The nanobody covered a largely helical surface of cytochrome C biogenesis protein CcdA, where hydrophobic side chains lay among lysines and acidic residues, next to the C-terminal tail.

Target sequence: MKTYIQISTTTETKEQAQKIAQFLVEKKLAACVQINGPIESTYRWKGKVETSNEWLCLIKTREDLFDIVEAAIKKMHSYETPEIIAVQIIKGSKEYLNWLDAETDNL

Starting nanobody: QLQLVESGGGLVQAGGSLRLSCTASGSVRFMGWFRQGPGKEREFVAYIFVDGGEGYYADSVKGRFTISRDNAKNTLYLQMNSLKSEDTAVYYCAAYADDGSNDLVWGKGTRVTVSS

Folding the sequences together gives this model.
């Protein structure tokens, strides 16, 4: 099945985002991780509205690897409840999707 | 073709322990466990890389289950402690073959029933 997703997660520091990105690509759990930041996040946490700077990881991978990627992120993440969400890649250029598939291939 | 054979399922009382085993017939990059409870979708439990020592776990089992591997026997283990009725499921071994396949290969499953 060839369903591709972009997983997003946010980290407290750029260094943490880089650690996650390096691990996922080295282990072929993702083809690419793009780090964008700093971003400003506003959210409610334990009854208080907070604003903080974070780093956003955009992770390109296969849908069937979501659970494996999620478990890896949670192990490396400093947050008790990290953002880990996926959106489906409905279309992509043929060459890009072929590359994505090859870079998440176990061989 | 990679084949995975699970064993070790059974009936156990809440609070008890079981150890599941899964033997792979060929080379794998990593192995893991999934489970499917009555009327539920299959869910992730734990995995481990063949070349890495640490396990990765779903939140619902973290601290209670331990995944490990015997590389000489090409066998994956799941030590399940402090079992709860919610752990009742068919447990499936899964692996990525080290042969160019892009899909997870699944075992036939082993049933675990936790009675309260």
């Amino acid at each position: 099945m060839k369903t591709y997703i972009q997983i997003s997660t946010t980290t407290e520091t750029k260094e943490q985002a880089q650690k996650i990105a390096q691990f996922l690509v080295e282990k072929k759990l993702a083809a690419c991780v793009q780090i964008n930041g700093p971003i400003e996040s506003t959210y409610r946490w334990k009854g208080k509205v907070e604003t903080s700077n974070e780093w956003l990881c955009l992770i390109k991978t296969r849908e069937d690897l979501f659970d494996i990627v999620e478990a890896a992120i949670k192990k490396m993440h400093s947050y008790e409840t990290p953002e880990i969400i996926a959106v489906q890649i409905i279309k992509g250029s043929k060459e890009y999707l072929n590359w994505l598939d090859a870079e998440t291939d176990n061989l | 073709q990679l084949q995975l054979v699970e064993s070790g399922g059974g009936l156990v009382q809440a609070g008890g322990s079981l150890r599941l085993s899964c033997t792979a017939s060929g080379s794998v990059r990593f192995m893991g466990w999934f489970r499917q409870g009555p009327g539920k979708e299959r869910e992730f439990v734990a995995y481990i890389f063949v070349d890495g020592g640490e396990g990765y776990y779903a939140d619902s089992v973290k601290g209670r289950f331990t995944i490990s591997r015997d590389n000489a026997k090409n066998t994956l283990y799941l030590q399940m402690n402090s079992l709860k009725s919610e752990d009742t499921a068919v447990y499936y071994c899964a692996a990525y073959a080290d042969d160019g396949s892009n899909d997870l290969v699944w075992g036939k499953g082993t049933r675990v029933t936790v009675s309260s």

All structures and binding effects here were computed, not measured. Numbering is sequential along each chain rather than by an antibody scheme, and residues belong to the nanobody unless assigned to the target.

The first round changed Asp103 to Asn, removing a negative charge near target Asp64. Predicted binding was essentially unchanged, and the start remained the working design. Asn103 made no stable contact, and any repulsion it relieved was probably minor.

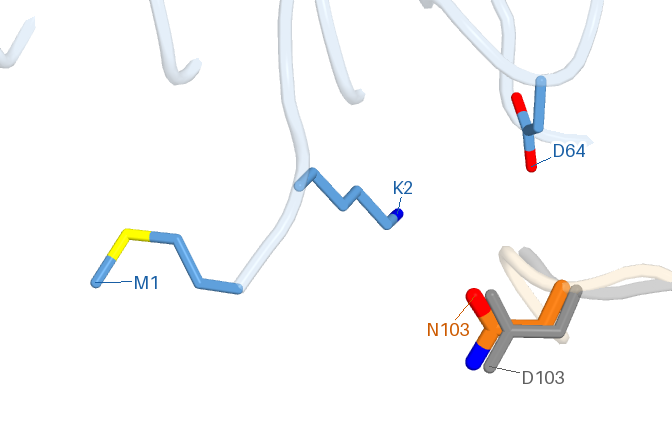
Asp103 to Asn near target Met1, Lys2 and Asp64, with the old side chain gray, the new one orange and target residues blue. Each close-up shows one of several predicted models, with close polar atoms joined by dashes; some don't hold up in repeat predictions, and the text doesn't count them.

Next came Ser101 to Asp, at a residue that grazed target Asp105 and Asn106. This left predicted binding about the same and was not kept. Asp101 found no partner, and Arg29 and Ala97 each lost a hydrogen bond, apparently at little cost.

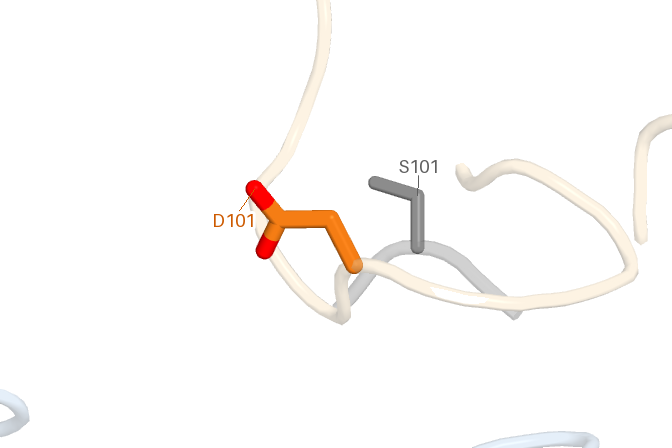
Ser101 to Asp, with no target residue near enough to draw.

Round three tried Asn102 to Pro. The asparagine lay against target Asp105 and made a backbone hydrogen bond to target Arg62. With predicted binding unchanged, the working design stood. Proline only brushed the surface, but Arg29 and Tyr96 gained contact with target Leu107, perhaps compensating.

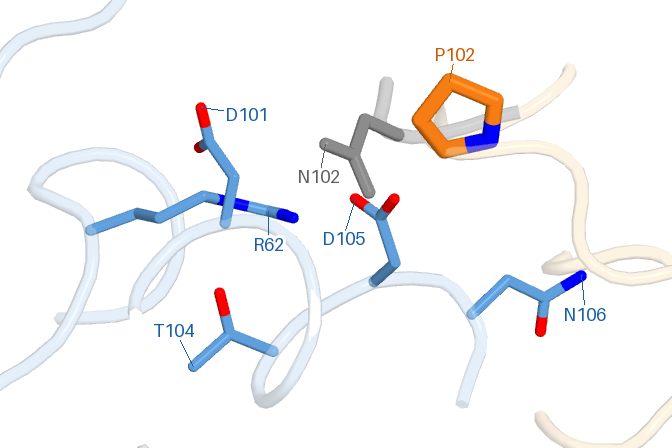
Asn102 to Pro among target Arg62, Asp105 and Asn106.

Round four paired Asn102 to Thr with Tyr47 to Glu. The tyrosine rested on target Ile68 and hydrogen-bonded to its backbone. Predicted binding was greatly reduced, and the pair was dropped. No reliable complex emerged. A charge against isoleucine would plausibly be costly, but neither mutation was tested alone.

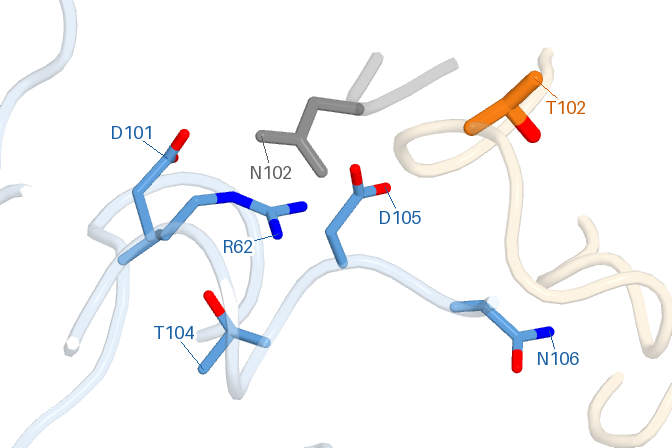
Asn102 to Thr beside target Arg62, Asp101 and Asp105.

Round five combined Phe30 to Ala with Leu104 to His. Phe30 lay against target Ile68, while Leu104 had no lasting contact. Predicted binding was greatly improved, and this became the working design. The nanobody shifted, with His104 pairing backbone to backbone with target Asn106 and leaning on target Leu107. Ala30 made no stable contact, but Phe44 reached target Ile68, and Asn102 gained hydrogen bonds as Arg29 and Tyr47 each lost one. Removing the ring may have allowed a better fit along the tail, though the two mutations could not be credited separately.

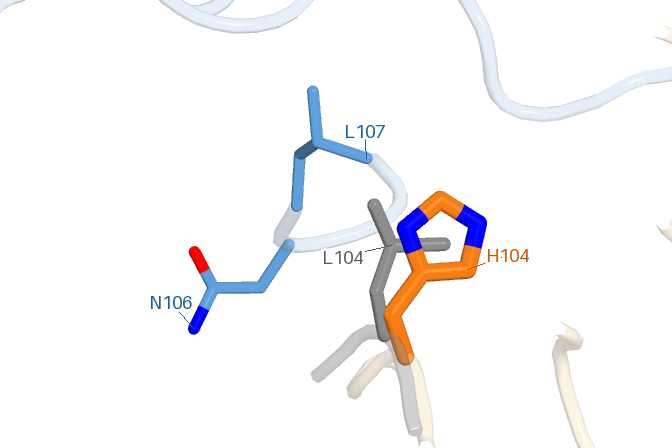
Leu104 to His by target Asn106 and Leu107, with the old binder overlaid on the new pose.

His104 to Arg then replaced the residue holding target Asn106 and Leu107. Predicted binding was reduced, so histidine stayed. Arginine still touched the leucine but lost the backbone hydrogen bond, suggesting that the compact ring better suited the main-chain pairing.

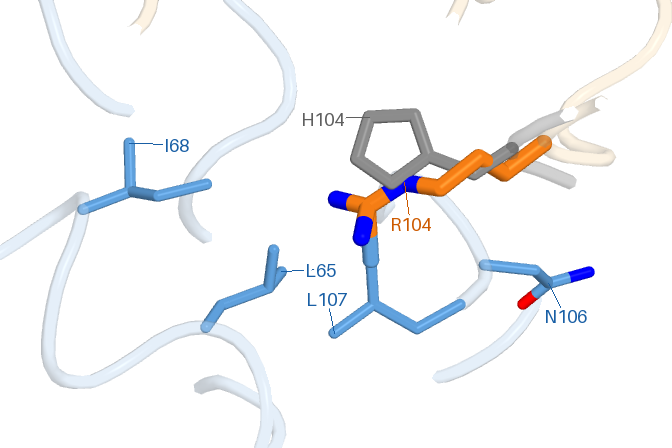
His104 to Arg near target Leu65, Ile68, Asn106 and Leu107.

Round seven made Tyr96 to Glu and Asn102 to Arg. Tyr96 lay against target Asp105 and Asn106, while Asn102 hydrogen-bonded to target Lys28 and the backbone of target Ala102, Thr104 and Asn106. The pair reduced predicted binding and was set aside. Arg102 formed a salt bridge with target Asp101 but approached target Lys2, and Glu96 sat near target Asp105. The like charges may have outweighed the bridge.

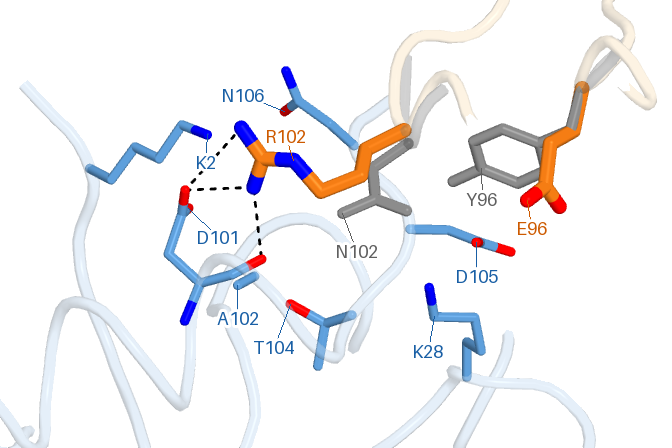
Asn102 to Arg and Tyr96 to Glu among target Lys2, Lys28, Asp101 and Asp105.

In round eight, Asn102 to Lys altered that same hydrogen-bonding residue on its own. Predicted binding improved, and lysine was carried forward. It kept the backbone pairing with target Asn106 and formed a salt bridge with target Asp101, which probably helped despite the nearby target Arg62. Tyr96 also gained a hydrogen bond to the tail.

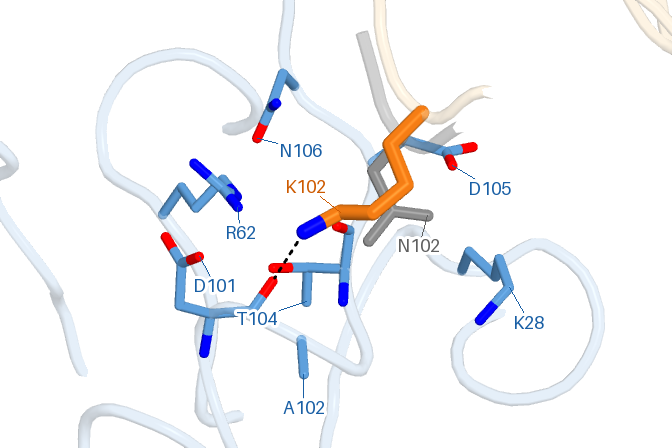
Asn102 to Lys with target Arg62, Asp101, Thr104 and Asn106.

Asp51 to Trp and Lys102 to Thr followed, replacing the salt-bridge partners of target Lys27 and Asp101, respectively. Predicted binding was sharply reduced, and neither was kept. The nanobody could not be placed with confidence, so lost charge pairs and tryptophan's bulk were only possible explanations.

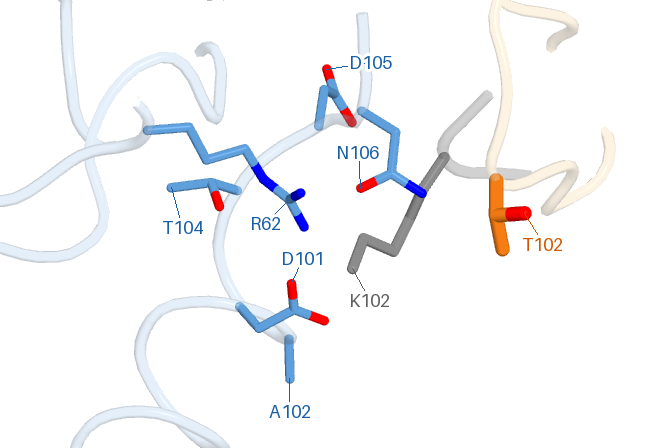
Lys102 to Thr, overlaid on the earlier pose, near target Arg62, Asp101 and Asn106.

Round ten changed Arg29 to Gln, where the arginine now formed a salt bridge with target Asp105. A large reduction in predicted binding ruled it out. Glutamine held no steady contact, and Tyr96 and Lys102 lost hydrogen bonds, although His104 gained one. The long, charged side chain probably helped hold the tail in place.

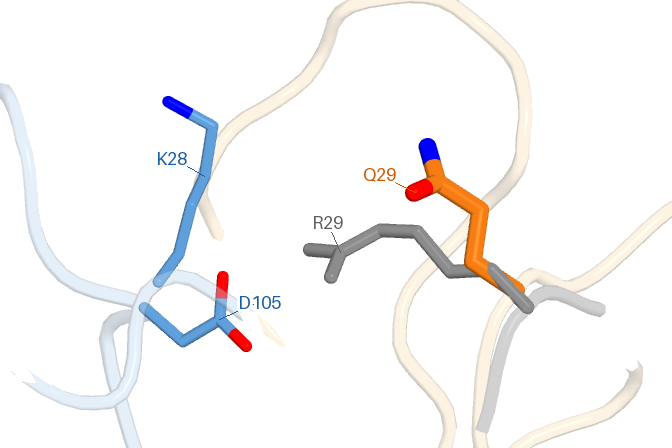
Arg29 to Gln beside target Lys28 and Asp105.

Round eleven joined Arg29 to Tyr, at that same bridge, with Phe49 to Asp. Phe49 nestled against target Phe23, Lys27 and Leu29. Predicted binding was greatly reduced, leaving the working design in place. There was no trustworthy pose, but removing the bridging charge and putting a carboxylate on a hydrophobic patch could both have hurt.

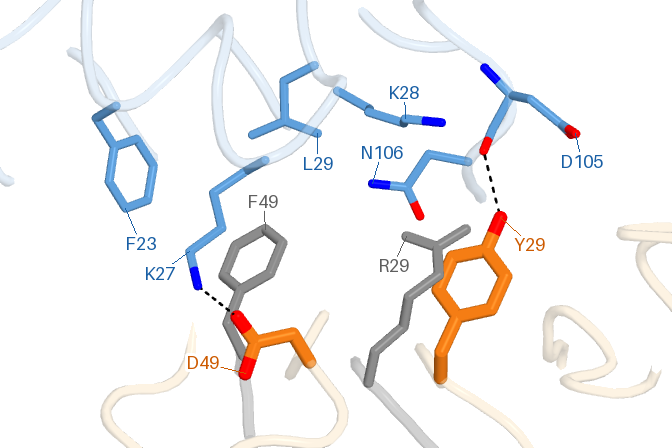
Phe49 to Asp and Arg29 to Tyr with target Phe23, Lys27, Leu29 and Asp105.

Next were Phe49 to Leu and Tyr56 to Ala. Both rings touched target Phe23, and Tyr56 also covered target Ala71, Ala72 and Lys75. The variant was discarded, its predicted binding much reduced. No dependable complex was modelled; shrinking both side chains presumably left too little packing against the helices.

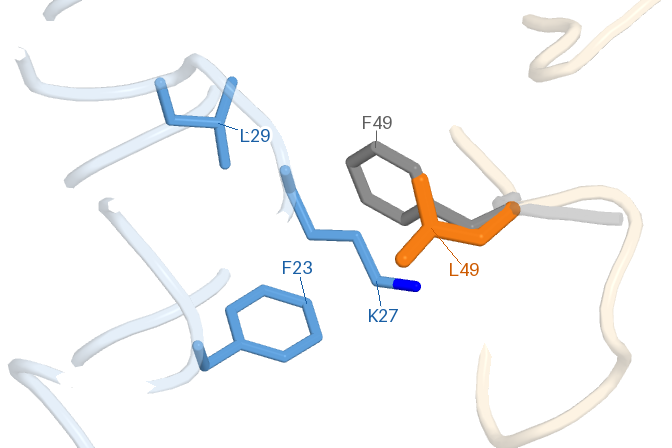
Phe49 to Leu, overlaid on the earlier pose, by target Phe23, Lys27 and Leu29.

Round thirteen revisited the two rings around target Phe23 with Phe49 to Trp and Tyr56 to Glu. This reduced predicted binding, and the original rings stayed. Trp49 kept the phenylalanine's partners. Glu56 formed a salt bridge with target Lys75 but no longer reached target Phe23 or Ala71, and Glu54 stopped packing against that lysine. The new charge pair apparently could not replace the lost packing, though tryptophan may have contributed.

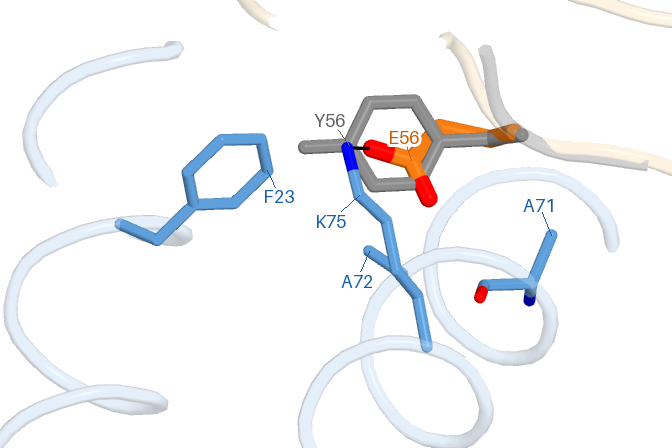
Tyr56 to Glu against target Phe23, Ala71, Ala72 and Lys75.

Round fourteen made Gly52 to Asp and Tyr96 to Val. The glycine had no stable contact, whereas the tyrosine lay on target Asp105 and Asn106 and hydrogen-bonded to the latter's backbone. Predicted binding was improved, and both entered the working design. Asp52 merely skimmed target Phe23 and Lys27, Val96 hardly reached target Asp105, and His104 gained a hydrogen bond to the backbone of target Asn106. These contacts did not clearly explain the gain.

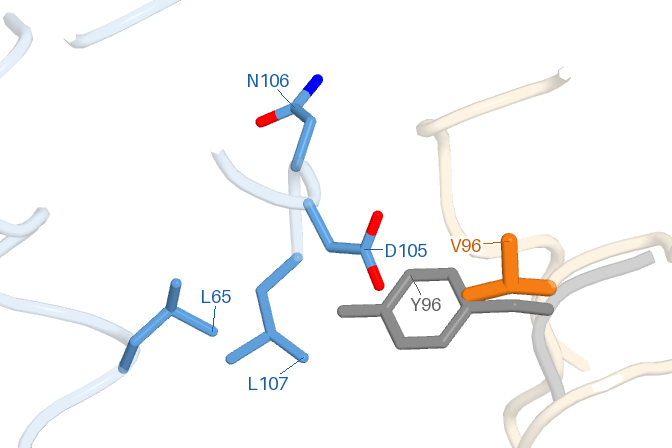
Tyr96 to Val near target Leu65, Asp105, Asn106 and Leu107.

Lys102 to Arg and Asp103 to Glu came next. The lysine bridged to target Asp101, and the aspartate now hydrogen-bonded to target Asn106. Predicted binding was effectively unchanged, so neither was adopted. Arg102 lost the bridge but kept its backbone pairing, while Glu103 kept the hydrogen bond and added packing. Either the bridge was dispensable here or the packing offset its loss.

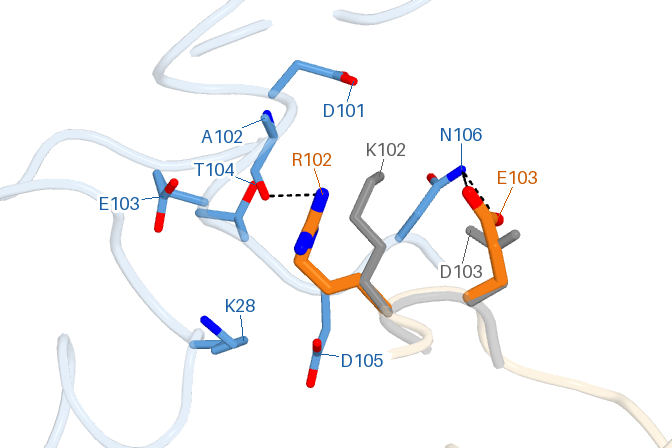
Lys102 to Arg and Asp103 to Glu alongside target Asp101, Ala102 and Asn106.

Round sixteen tried Arg29 to Pro and Gly55 to Arg. Arg29 paired with target Asp105, and the glycine made a backbone hydrogen bond to target Lys75. Predicted binding was strongly reduced, and both were rejected. Pro29 had no stable contact, while Arg55 kept the backbone bond. Asp52 gained a salt bridge to target Lys27, and Glu54 lost its packing on target Lys75. Losing Arg29 was a likely cause, given the earlier glutamine result.

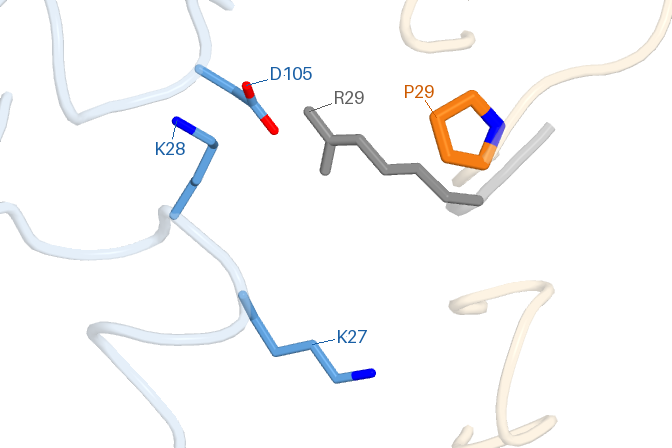
Arg29 to Pro near target Lys27, Lys28 and Asp105.

Round seventeen combined Asp52 to Gly with Tyr56 to Arg. Asp52 only grazed the target, while Tyr56 spanned target Phe23, Ala71, Ala72 and Lys75. Predicted binding was greatly reduced, and the working design stood. No reliable pose was found. Since earlier designs had tolerated Gly52, suspicion fell on exchanging the ring for a positive charge beside a target lysine.

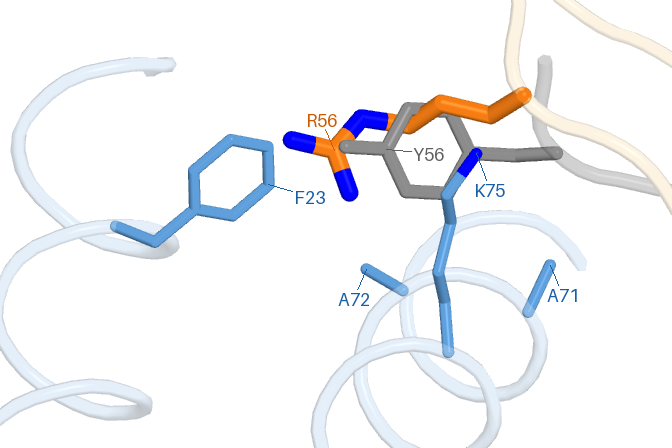
Tyr56 to Arg among target Phe23, Ala71, Ala72 and Lys75.

The best design overall was that of round fourteen, carrying Phe30 to Ala, Gly52 to Asp, Tyr96 to Val, Asn102 to Lys and Leu104 to His. Its interface was confidently modelled, and predicted binding was greatly improved over the start.

Final nanobody: QLQLVESGGGLVQAGGSLRLSCTASGSVRAMGWFRQGPGKEREFVAYIFVDDGEGYYADSVKGRFTISRDNAKNTLYLQMNSLKSEDTAVYYCAAVADDGSKDHVWGKGTRVTVSS

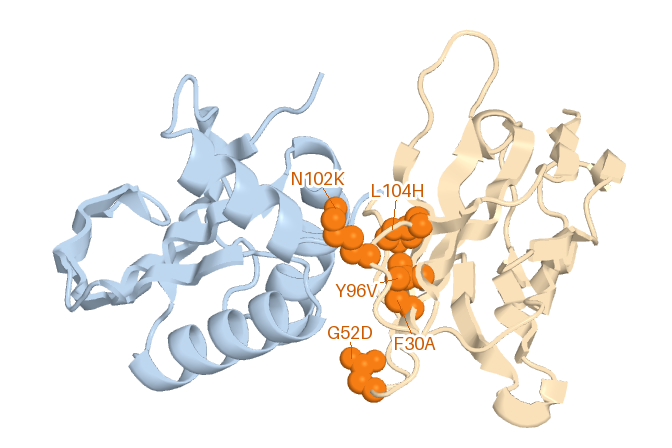
The whole final complex, with the target pale blue, the nanobody pale orange and side chains that differ from the start as orange spheres.

On the target's helices, the predictions favored aromatic cover: Phe49 and Tyr56 around target Phe23, and Phe44 and Tyr47 over target Ile68. Around these, Asp51, Glu54 and Asp59 met target Lys27, Lys75 and Lys74, respectively, though none of these nanobody positions was varied alone. At the C-terminal end, they favored Arg29 opposite target Asp105, lysine over asparagine at 102 near target Asp101, and His104 on target Leu107, with the backbones of 102 and 104 pairing with target Asn106. Smaller residues at 30 and 96 were favored too, each as part of a double mutation. The changes to avoid were replacing Arg29, putting arginine at 104 and, judging from paired mutations, placing an acid at 96 or trading the rings at 47, 49 and 56 for smaller or charged side chains.